Q: The target is a DUF3805 domain-containing protein from an Acidobacteriota bacterium.

Target sequence: MPVLTDPMGWFTVEVPDGWNRHTEDCVTTLRSPRGIGLLYLSAARHSRGRQDSFGGADFLSRFLRSLGLEVEESEIALTPGLGCRIYTYARRTESAHWTFWSVTDDETALLMSYACSLAELGRESEEVEGIVRSARLYHSAPLH

Starting nanobody, numbered sequentially along the chain: EVQLVESGGGLVQAGGSLRLSCVASGIGSGLRYAAWYRQPPGNERDWVATIYDDFTNYADSVKGRFTVSRDNAKNTLYLQMNSLEPEDTATYYCWDADRNIWGQGTLVTVSS

The two are predicted to dock like this:
Amino acid sequence: MPVLTDPMGWFTVEVPDGWNRHTEDCVTTLRSPRGIGLLYLSAARHSRGRQDSFGGADFLSRFLRSLGLEVEESEIALTPGLGCRIYTYARRTESAHWTFWSVTDDETALLMSYACSLAELGRESEEVEGIVRSARLYHSAPLH
Amino acid sequence: EVQLVESGGGLVQAGGSLRLSCVASGIGSGLRYAAWYRQPPGNERDWVATIYDDFTNYADSVKGRFTVSRDNAKNTLYLQMNSLEPEDTATYYCWDADRNIWGQGTLVTVSS
């Protein structure tokens, strides 16, 4: 599968053949050729908050609460990634299914969000989950 | 080149309303993750409201009075401010969180 490299060099992901990818500034958008949903990727290095930013589920839960979501840590799933930890939270709105991930280590966080219509839930979940699990984080690239 | 320009500030009496706009130029993908901040005279910049696609959130001091919204076709972020109080007097800034860029600000003065 083709490798997508973040312009800042903070992460890479493997993207299935034929997926559209568009990067503008620090935001990458991925969409399958079928046009089912949108996967957004952005990375941050929140160096000030290492003690309280990248441990456990705290980083993702703080992000979700900043969006006005009442999230309990038990609702956030943890799976291992490639030298990193993957935290996952899913929810449904009136119009869409959302899944949020943070892929984190001690120094870098990659935030990903995926949304699709309620009617299309599950149609590409294996491919999206494959992209997320392929994520690798890099520490030495300059910020910005 | 990406720029954010706020407008709509001015002088208003307490209890009044204003609508602020933040127009983004040089952006192809729109304002997905953005926020309003305000800086009262002589004070630090305070968070006011956030929008992230379908999600919105507000500081406790403005809940029920302020509404953030977005028009992606125009790359514009709005802040509707109702029931204004003298404590709302500040320079209001738009922030694009994805790109980490700020506008120049627009001054709101609420007189008693």
């Amino acid at each position: 599968m083709p490798v997508l490299t973040d312009p800042m060099g903070w992460f890479t992901v493997e993207v299935p053949d034929g997926w559209n990818r568009h990067t503008e500034d620090c935001v990458t958008t991925l969409r399958s050729p079928r046009g089912i949903g949108l996967l957004y990727l952005s990375a941050a290095r929140h160096s000030r908050g290492r003690q309280d930013s990248f441990g456990g589920a705290d980083f993702l839960s703080r992000f979700l609460r900043s969006l006005g979501l009442e999230v309990e840590e038990s609702e956030i799933a943890l799976t291992p990634g490639l030298g990193c930890r993957i935290y996952t939270y899913a929810r449904r709105t009136e119009s869409a299914h959302w899944t949020f991930w943070s892929v984190t280590d001690d120094e870098t966080a990659l935030l990903m969000s995926y949304a699709c219509s309620l009617a299309e839930l599950g149609r590409e979940s294996e491919e999206v989950e494959g992209i997320v699990r392929s994520a690798r984080l890099y520490h030495s690239a300059p910020l910005h | 080149e990406v720029q954010l320009v706020e407008s709509g500030g001015g002088l208003v009496q307490a209890g009044g309303s204003l609508r602020l706009s933040c127009v983004a130029s040089g952006i192809g993908s729109g304002l997905r993750y953005a926020a309003w901040y305000r800086q009262p005279p002589g004070n630090e910049r305070d968070w006011v409201a956030t929008i992230y696609d379908d999600f919105t959130n507000y500081a406790d001091s403005v809940k029920g009075r302020f509404t953030v919204s977005r028009d992606n076709a125009k790359n514009t972020l709005y802040l509707q401010m109702n029931s204004l109080e003298p404590e709302d007097t500040a320079t209001y800034y738009c922030w694009d969180a994805d790109r980490n860029i700020w506008g120049q600000g627009t001054l709101v003065t609420v007189s008693s």

A: Every structure here is modeled, and every verdict on binding is a prediction from those models, not a measurement.

Q: What does N to L at position 57, in the binder's CDR2, do?

A: It is predicted to weaken binding. N57 hydrogen-bonds to the backbone of target S66 and rests against S66, L67 and G68. Leucine cannot make that bond, which may be why the variant has no reliable placement.

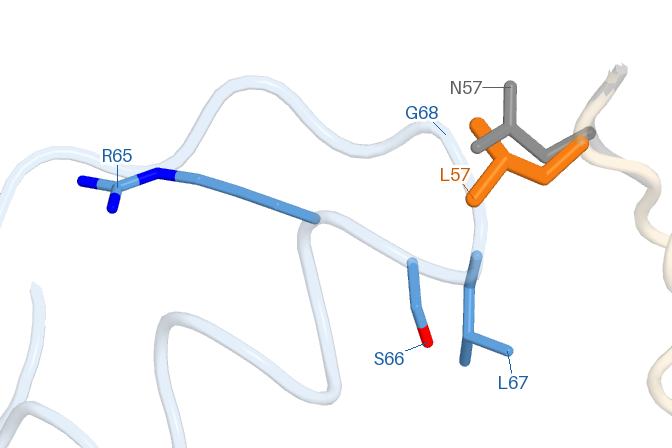
N to L at position 57 beside target S66, L67 and G68, with the old side chain gray, the new one orange and target residues blue. In every panel, a dashed line is a polar contact in that particular model; some don't hold up in repeat predictions, and the text doesn't count them.

Q: And T to N at position 50, also in CDR2?

A: Predicted binding is reduced. T50 only grazes target S66, and with asparagine the pose becomes uncertain. So light a contact does not explain the loss.

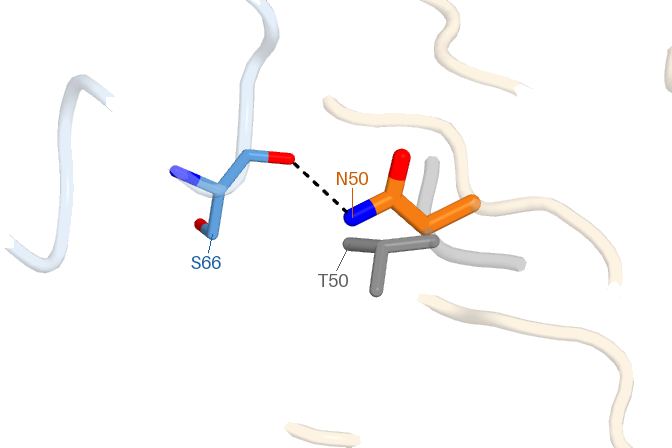
T to N at position 50, with target S66.

Q: How about Y to D at position 33, in CDR1?

A: This design is predicted to bind more weakly. Y33 lies against target F63, ring to ring. A short, charged aspartate is probably a poor partner for that nonpolar surface, and no dependable pose emerges.

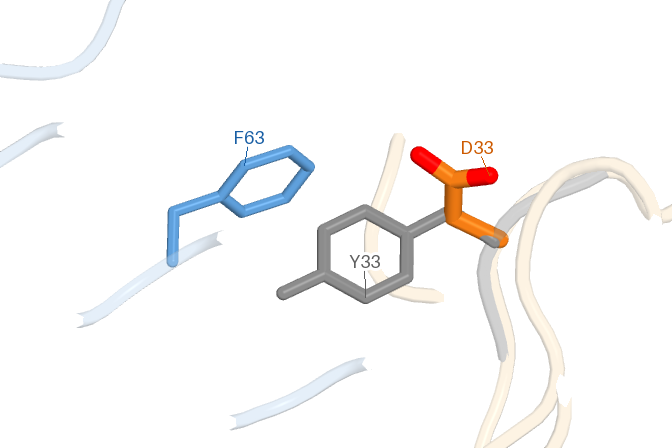
Y to D at position 33, with target F63.

Q: What follows from F to V at position 55, in CDR2?

A: Predicted binding drops. F55 sits among target L67, L69, T93, W98 and F100, a largely hydrophobic patch. Valine is hydrophobic too but likely too short to span it, and the docking is left in doubt.

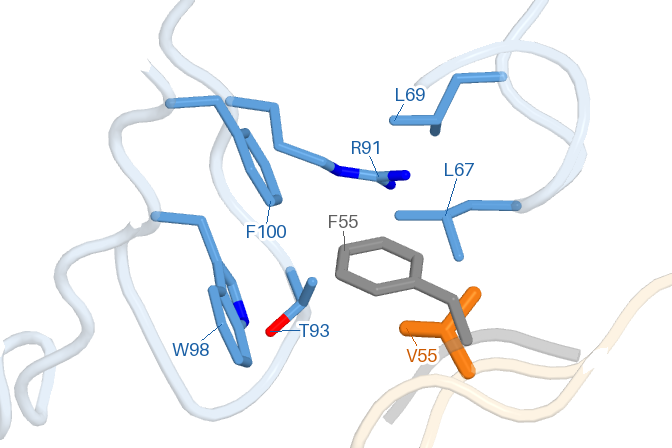
F to V at position 55, near target L67, L69, W98 and F100.

Q: What about D to I at position 98, in CDR3?

A: The replacement is predicted to weaken binding. Binder D98 touches target V27, which might seem to suit isoleucine, yet the variant cannot be placed with confidence. The contact offers no explanation.

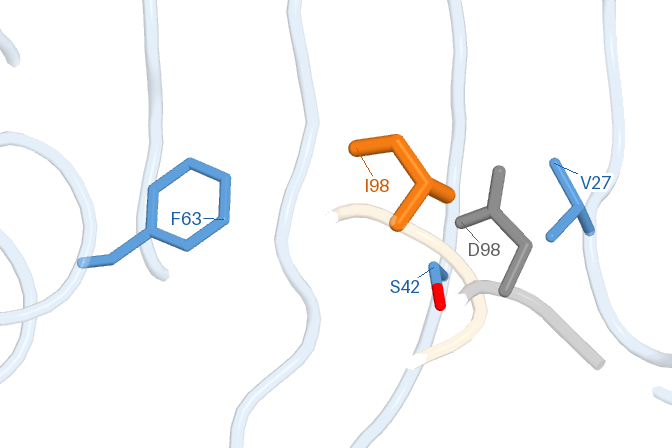
D to I at position 98, with target V27, S42 and F63.

Q: And I to G at position 27, in CDR1?

A: Predicted binding is reduced. Binder I27 hardly reaches target E24, so little direct contact is at stake. The pose turns unreliable, perhaps because glycine loosens an already glycine-rich loop.

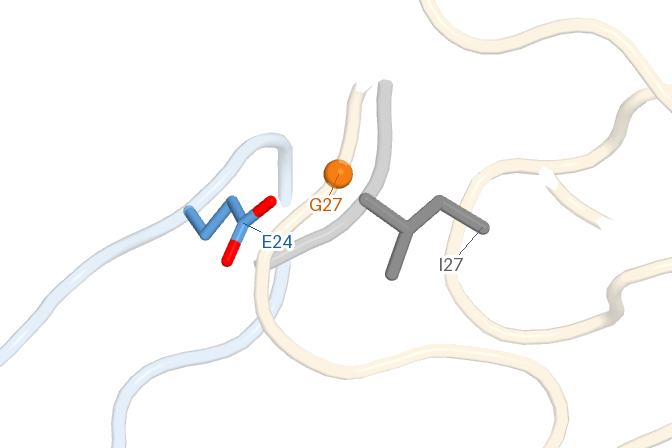
I to G at position 27, with target E24.

Q: How does T to H at position 50 fare?

A: It is predicted to bind more weakly. As with asparagine, the faint touch on target S66 gives way to an uncertain pose. Both replacements are larger and lack threonine's beta branch, so space or local shape may matter.

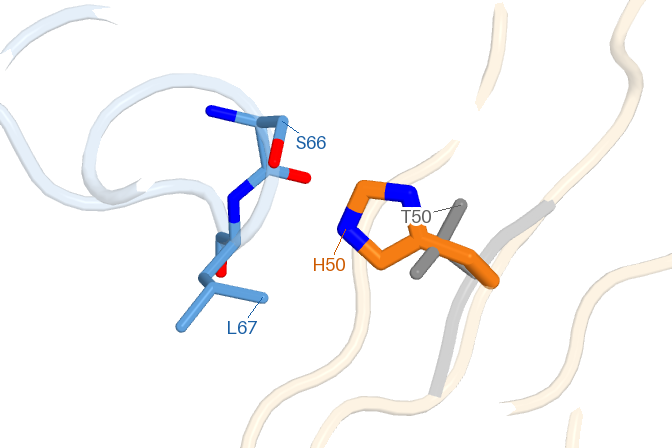
T to H at position 50, with target S66 and L67.

Q: What does D to F at position 53, in CDR2, do?

A: Predicted binding is greatly improved, and this becomes the running best. D53 lay against target W98, whereas F53 meets target Y40. A neutral ring plausibly suits these aromatic surroundings better than a carboxylate.

Other contacts rearrange. Binder R32 moves from target Y40 to V27, binder S29 gains target D25, and binder W47 gains target L67. In CDR3, D98 and R99 stop packing against target V27 and D25, respectively.

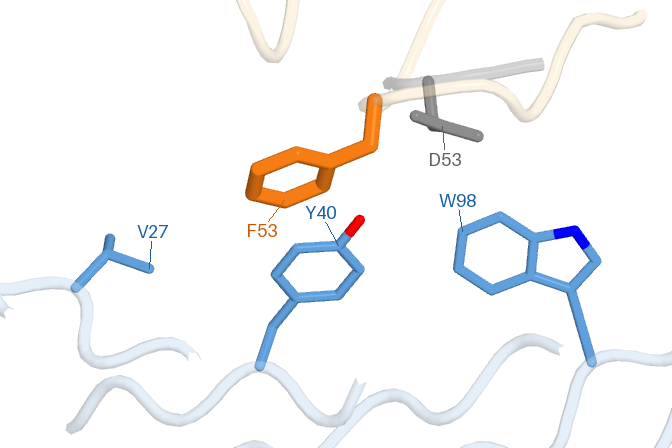
D to F at position 53, with target V27, Y40 and W98.

Q: With F53 carried forward, what about N to E at position 57?

A: That is predicted to weaken binding sharply. N57 now hydrogen-bonds to the backbone of target L67 and G68, and glutamate yields no trustworthy pose. Neither it nor leucine has a side-chain hydrogen-bond donor, suggesting that this loop favors asparagine's amide.

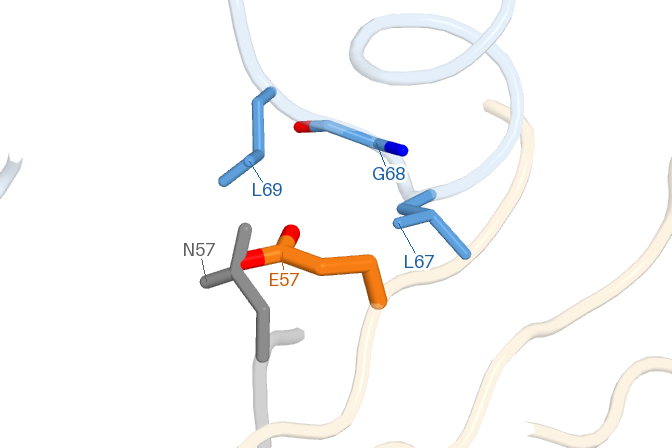
N to E at position 57, with target L67, G68 and L69.

Q: And Y to H at position 52, in CDR2?

A: Predicted binding is greatly reduced. Y52 nestles among target F63, L67, W98, F100 and S113, hydrogen-bonding to S113. Histidine may bring polar atoms into this mostly hydrophobic pocket without reaching the serine, and the model settles on no clear arrangement.

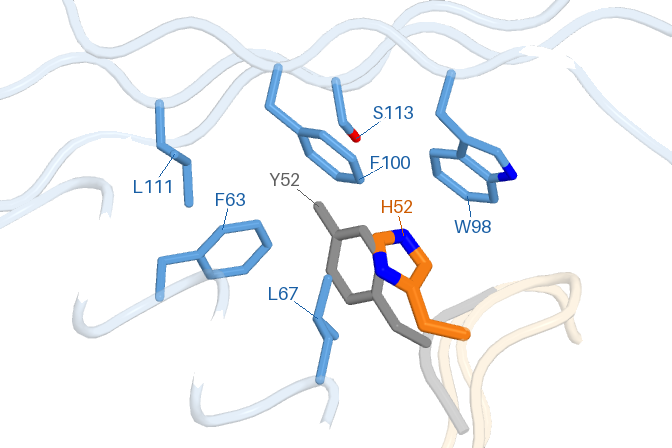
Y to H at position 52, among target F63, L67, W98, F100 and S113.

Q: What about Y to E at position 52?

A: It is predicted to bind far more weakly than the running best. Tyrosine's pocket contacts give way to an uncertain pose, probably because burying a charge among leucine and aromatic rings is costly.

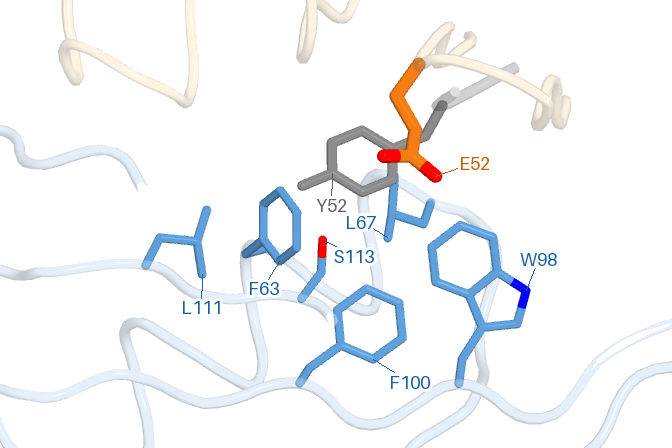
Y to E at position 52, among target F63, L67, W98, F100 and S113.

Q: How does S to K at position 29, in CDR1, turn out?

A: Predicted binding is essentially unchanged, so the running best keeps serine. S29 contacts target E24 and D25 and hydrogen-bonds to D25, while K29 only leans on D25. Despite the nearby acids no salt bridge appears, though general charge attraction may offset the lost bond.

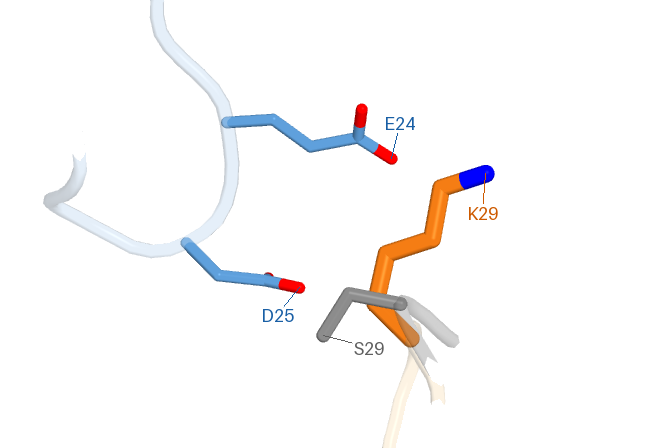
S to K at position 29, with target E24 and D25.

Q: And Y to L at position 33?

A: Predicted binding falls steeply. Here Y33 contacts target F63 and hydrogen-bonds to S66, but L33 holds no lasting contact. Binder W47 also loses target L67, and binder S29 trades packing on target D25 for a hydrogen bond to E24. Hydrophobicity alone seems insufficient without tyrosine's reach and hydroxyl.

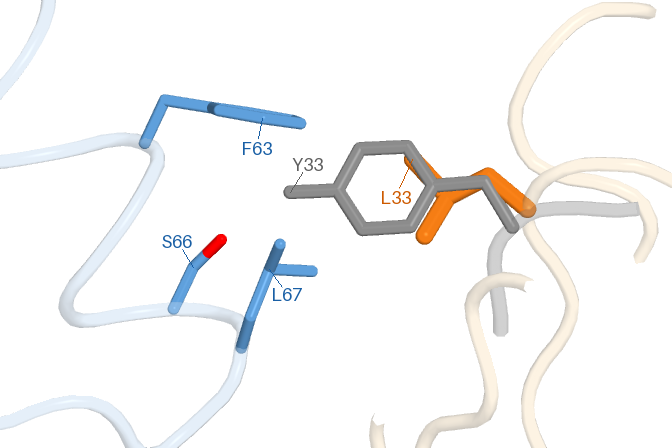
Y to L at position 33, with target F63, S66 and L67.

Q: What does F to H at position 53 do?

A: It is predicted to strengthen binding, giving a new running best. Both rings rest on target Y40, so the contacts do not explain the gain. Histidine stays flat and aromatic while adding hydrogen-bonding potential.

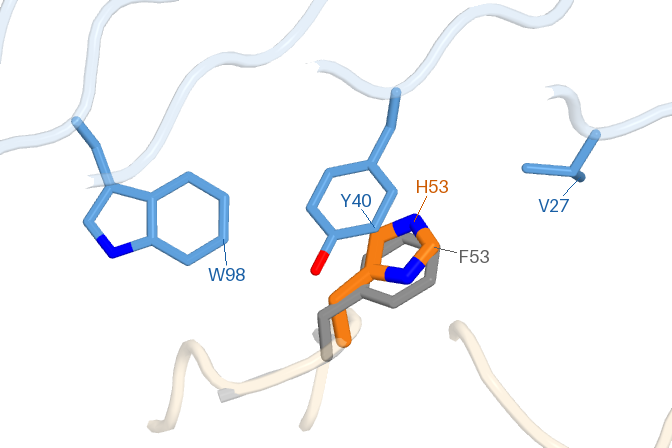
F to H at position 53, with target V27, Y40 and W98.

Q: Keeping H53, what about Y to A at position 52?

A: Predicted binding is improved, and this becomes the running best. Alanine gives up tyrosine's pocket contacts and its bond to target S113, merely brushing W98, and the binder shifts.

Binder Y33 loses its hydrogen bond to target S66 but now bonds to S113 and lies against Y40, F63 and L67, partly taking over from Y52. Binder H53 gains hydrogen bonds to target L38 and S113. In CDR1, G28 bonds through its backbone to target D25, while R32 regains target Y40 and bonds to the T28 backbone. Binder T50 loses a bond to the target S66 backbone, and binder F55 leaves target L67.

Alanine probably makes room for this fit, which the bulkier, polar histidine and glutamate may not allow. Those were tried alongside F53, however, so H53 could also be needed.

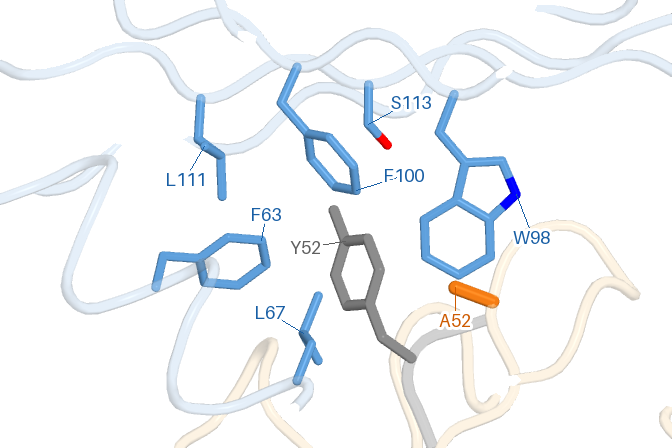
Y to A at position 52, among target F63, L67, W98, F100 and S113.

Q: With A52 and H53 in place, how does Y to Q at position 33 fare?

A: It is predicted to bind much more weakly, with no convincing pose. Glutamine can hydrogen-bond but lacks the ring that Y33 sets against target Y40, F63 and L67. Together with aspartate and leucine, it suggests a need for a large aromatic with a polar tip.

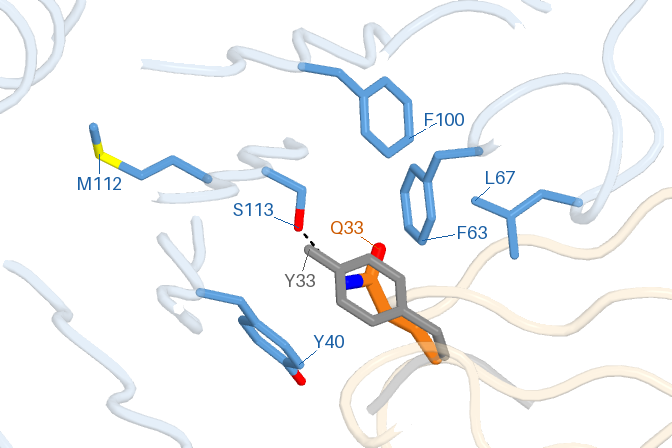
Y to Q at position 33, near target Y40, F63, L67 and S113.

Q: And H to M at position 53?

A: Predicted binding is greatly reduced, and the placement becomes doubtful. H53 fits against target L38, Y40, S113, Y114 and A115, hydrogen-bonding to the L38 and S113 backbones and the S113 side chain. Methionine offers neither a ring nor comparable hydrogen bonding, and both likely matter in this pose.

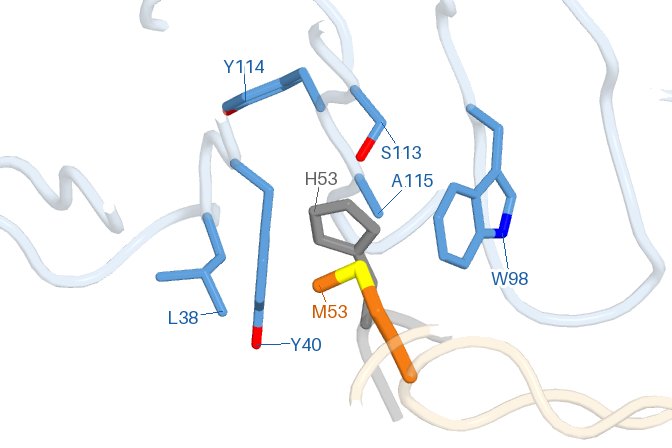
H to M at position 53, near target L38, Y40, S113, Y114 and A115.

Q: Which design is best overall?

A: The one with Y to A at position 52 and D to H at position 53. It is predicted to bind far more tightly than the start, with a confidently modeled interface.

Final sequence: EVQLVESGGGLVQAGGSLRLSCVASGIGSGLRYAAWYRQPPGNERDWVATIAHDFTNYADSVKGRFTVSRDNAKNTLYLQMNSLEPEDTATYYCWDADRNIWGQGTLVTVSS

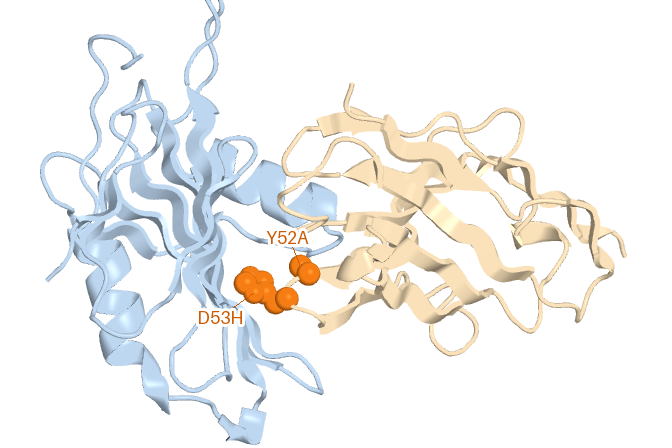
The final complex, with the target pale blue, the binder pale orange and side chains that differ from the start as orange spheres.

Q: What does this target want from a binder?

A: The predictions favor rings on its hydrophobic face, anchored by hydrogen bonds. Binder Y33 and H53 carry the center, around target Y40 and S113, apparently helped by a small residue at 52. Binder F55 supplies a broad nonpolar ring by target W98 and A115.

Along the rim, binder Y37, W47, T50 and N57 hydrogen-bond to the target backbone from S66 to G68, with compact threonine and neutral asparagine preferred at 50 and 57. Binder R32 bonds to target T28, T29 and L41, while binder G28, S29 and R99 engage target D25, the arginine through a salt bridge.

The predictions disfavor acids at binder positions 33, 52, 53 and 57, histidine at 52, larger residues at 50, and removing the rings at 33, 53 or 55. They also favor keeping I27 and D98, although neither has a steady target contact in the final design.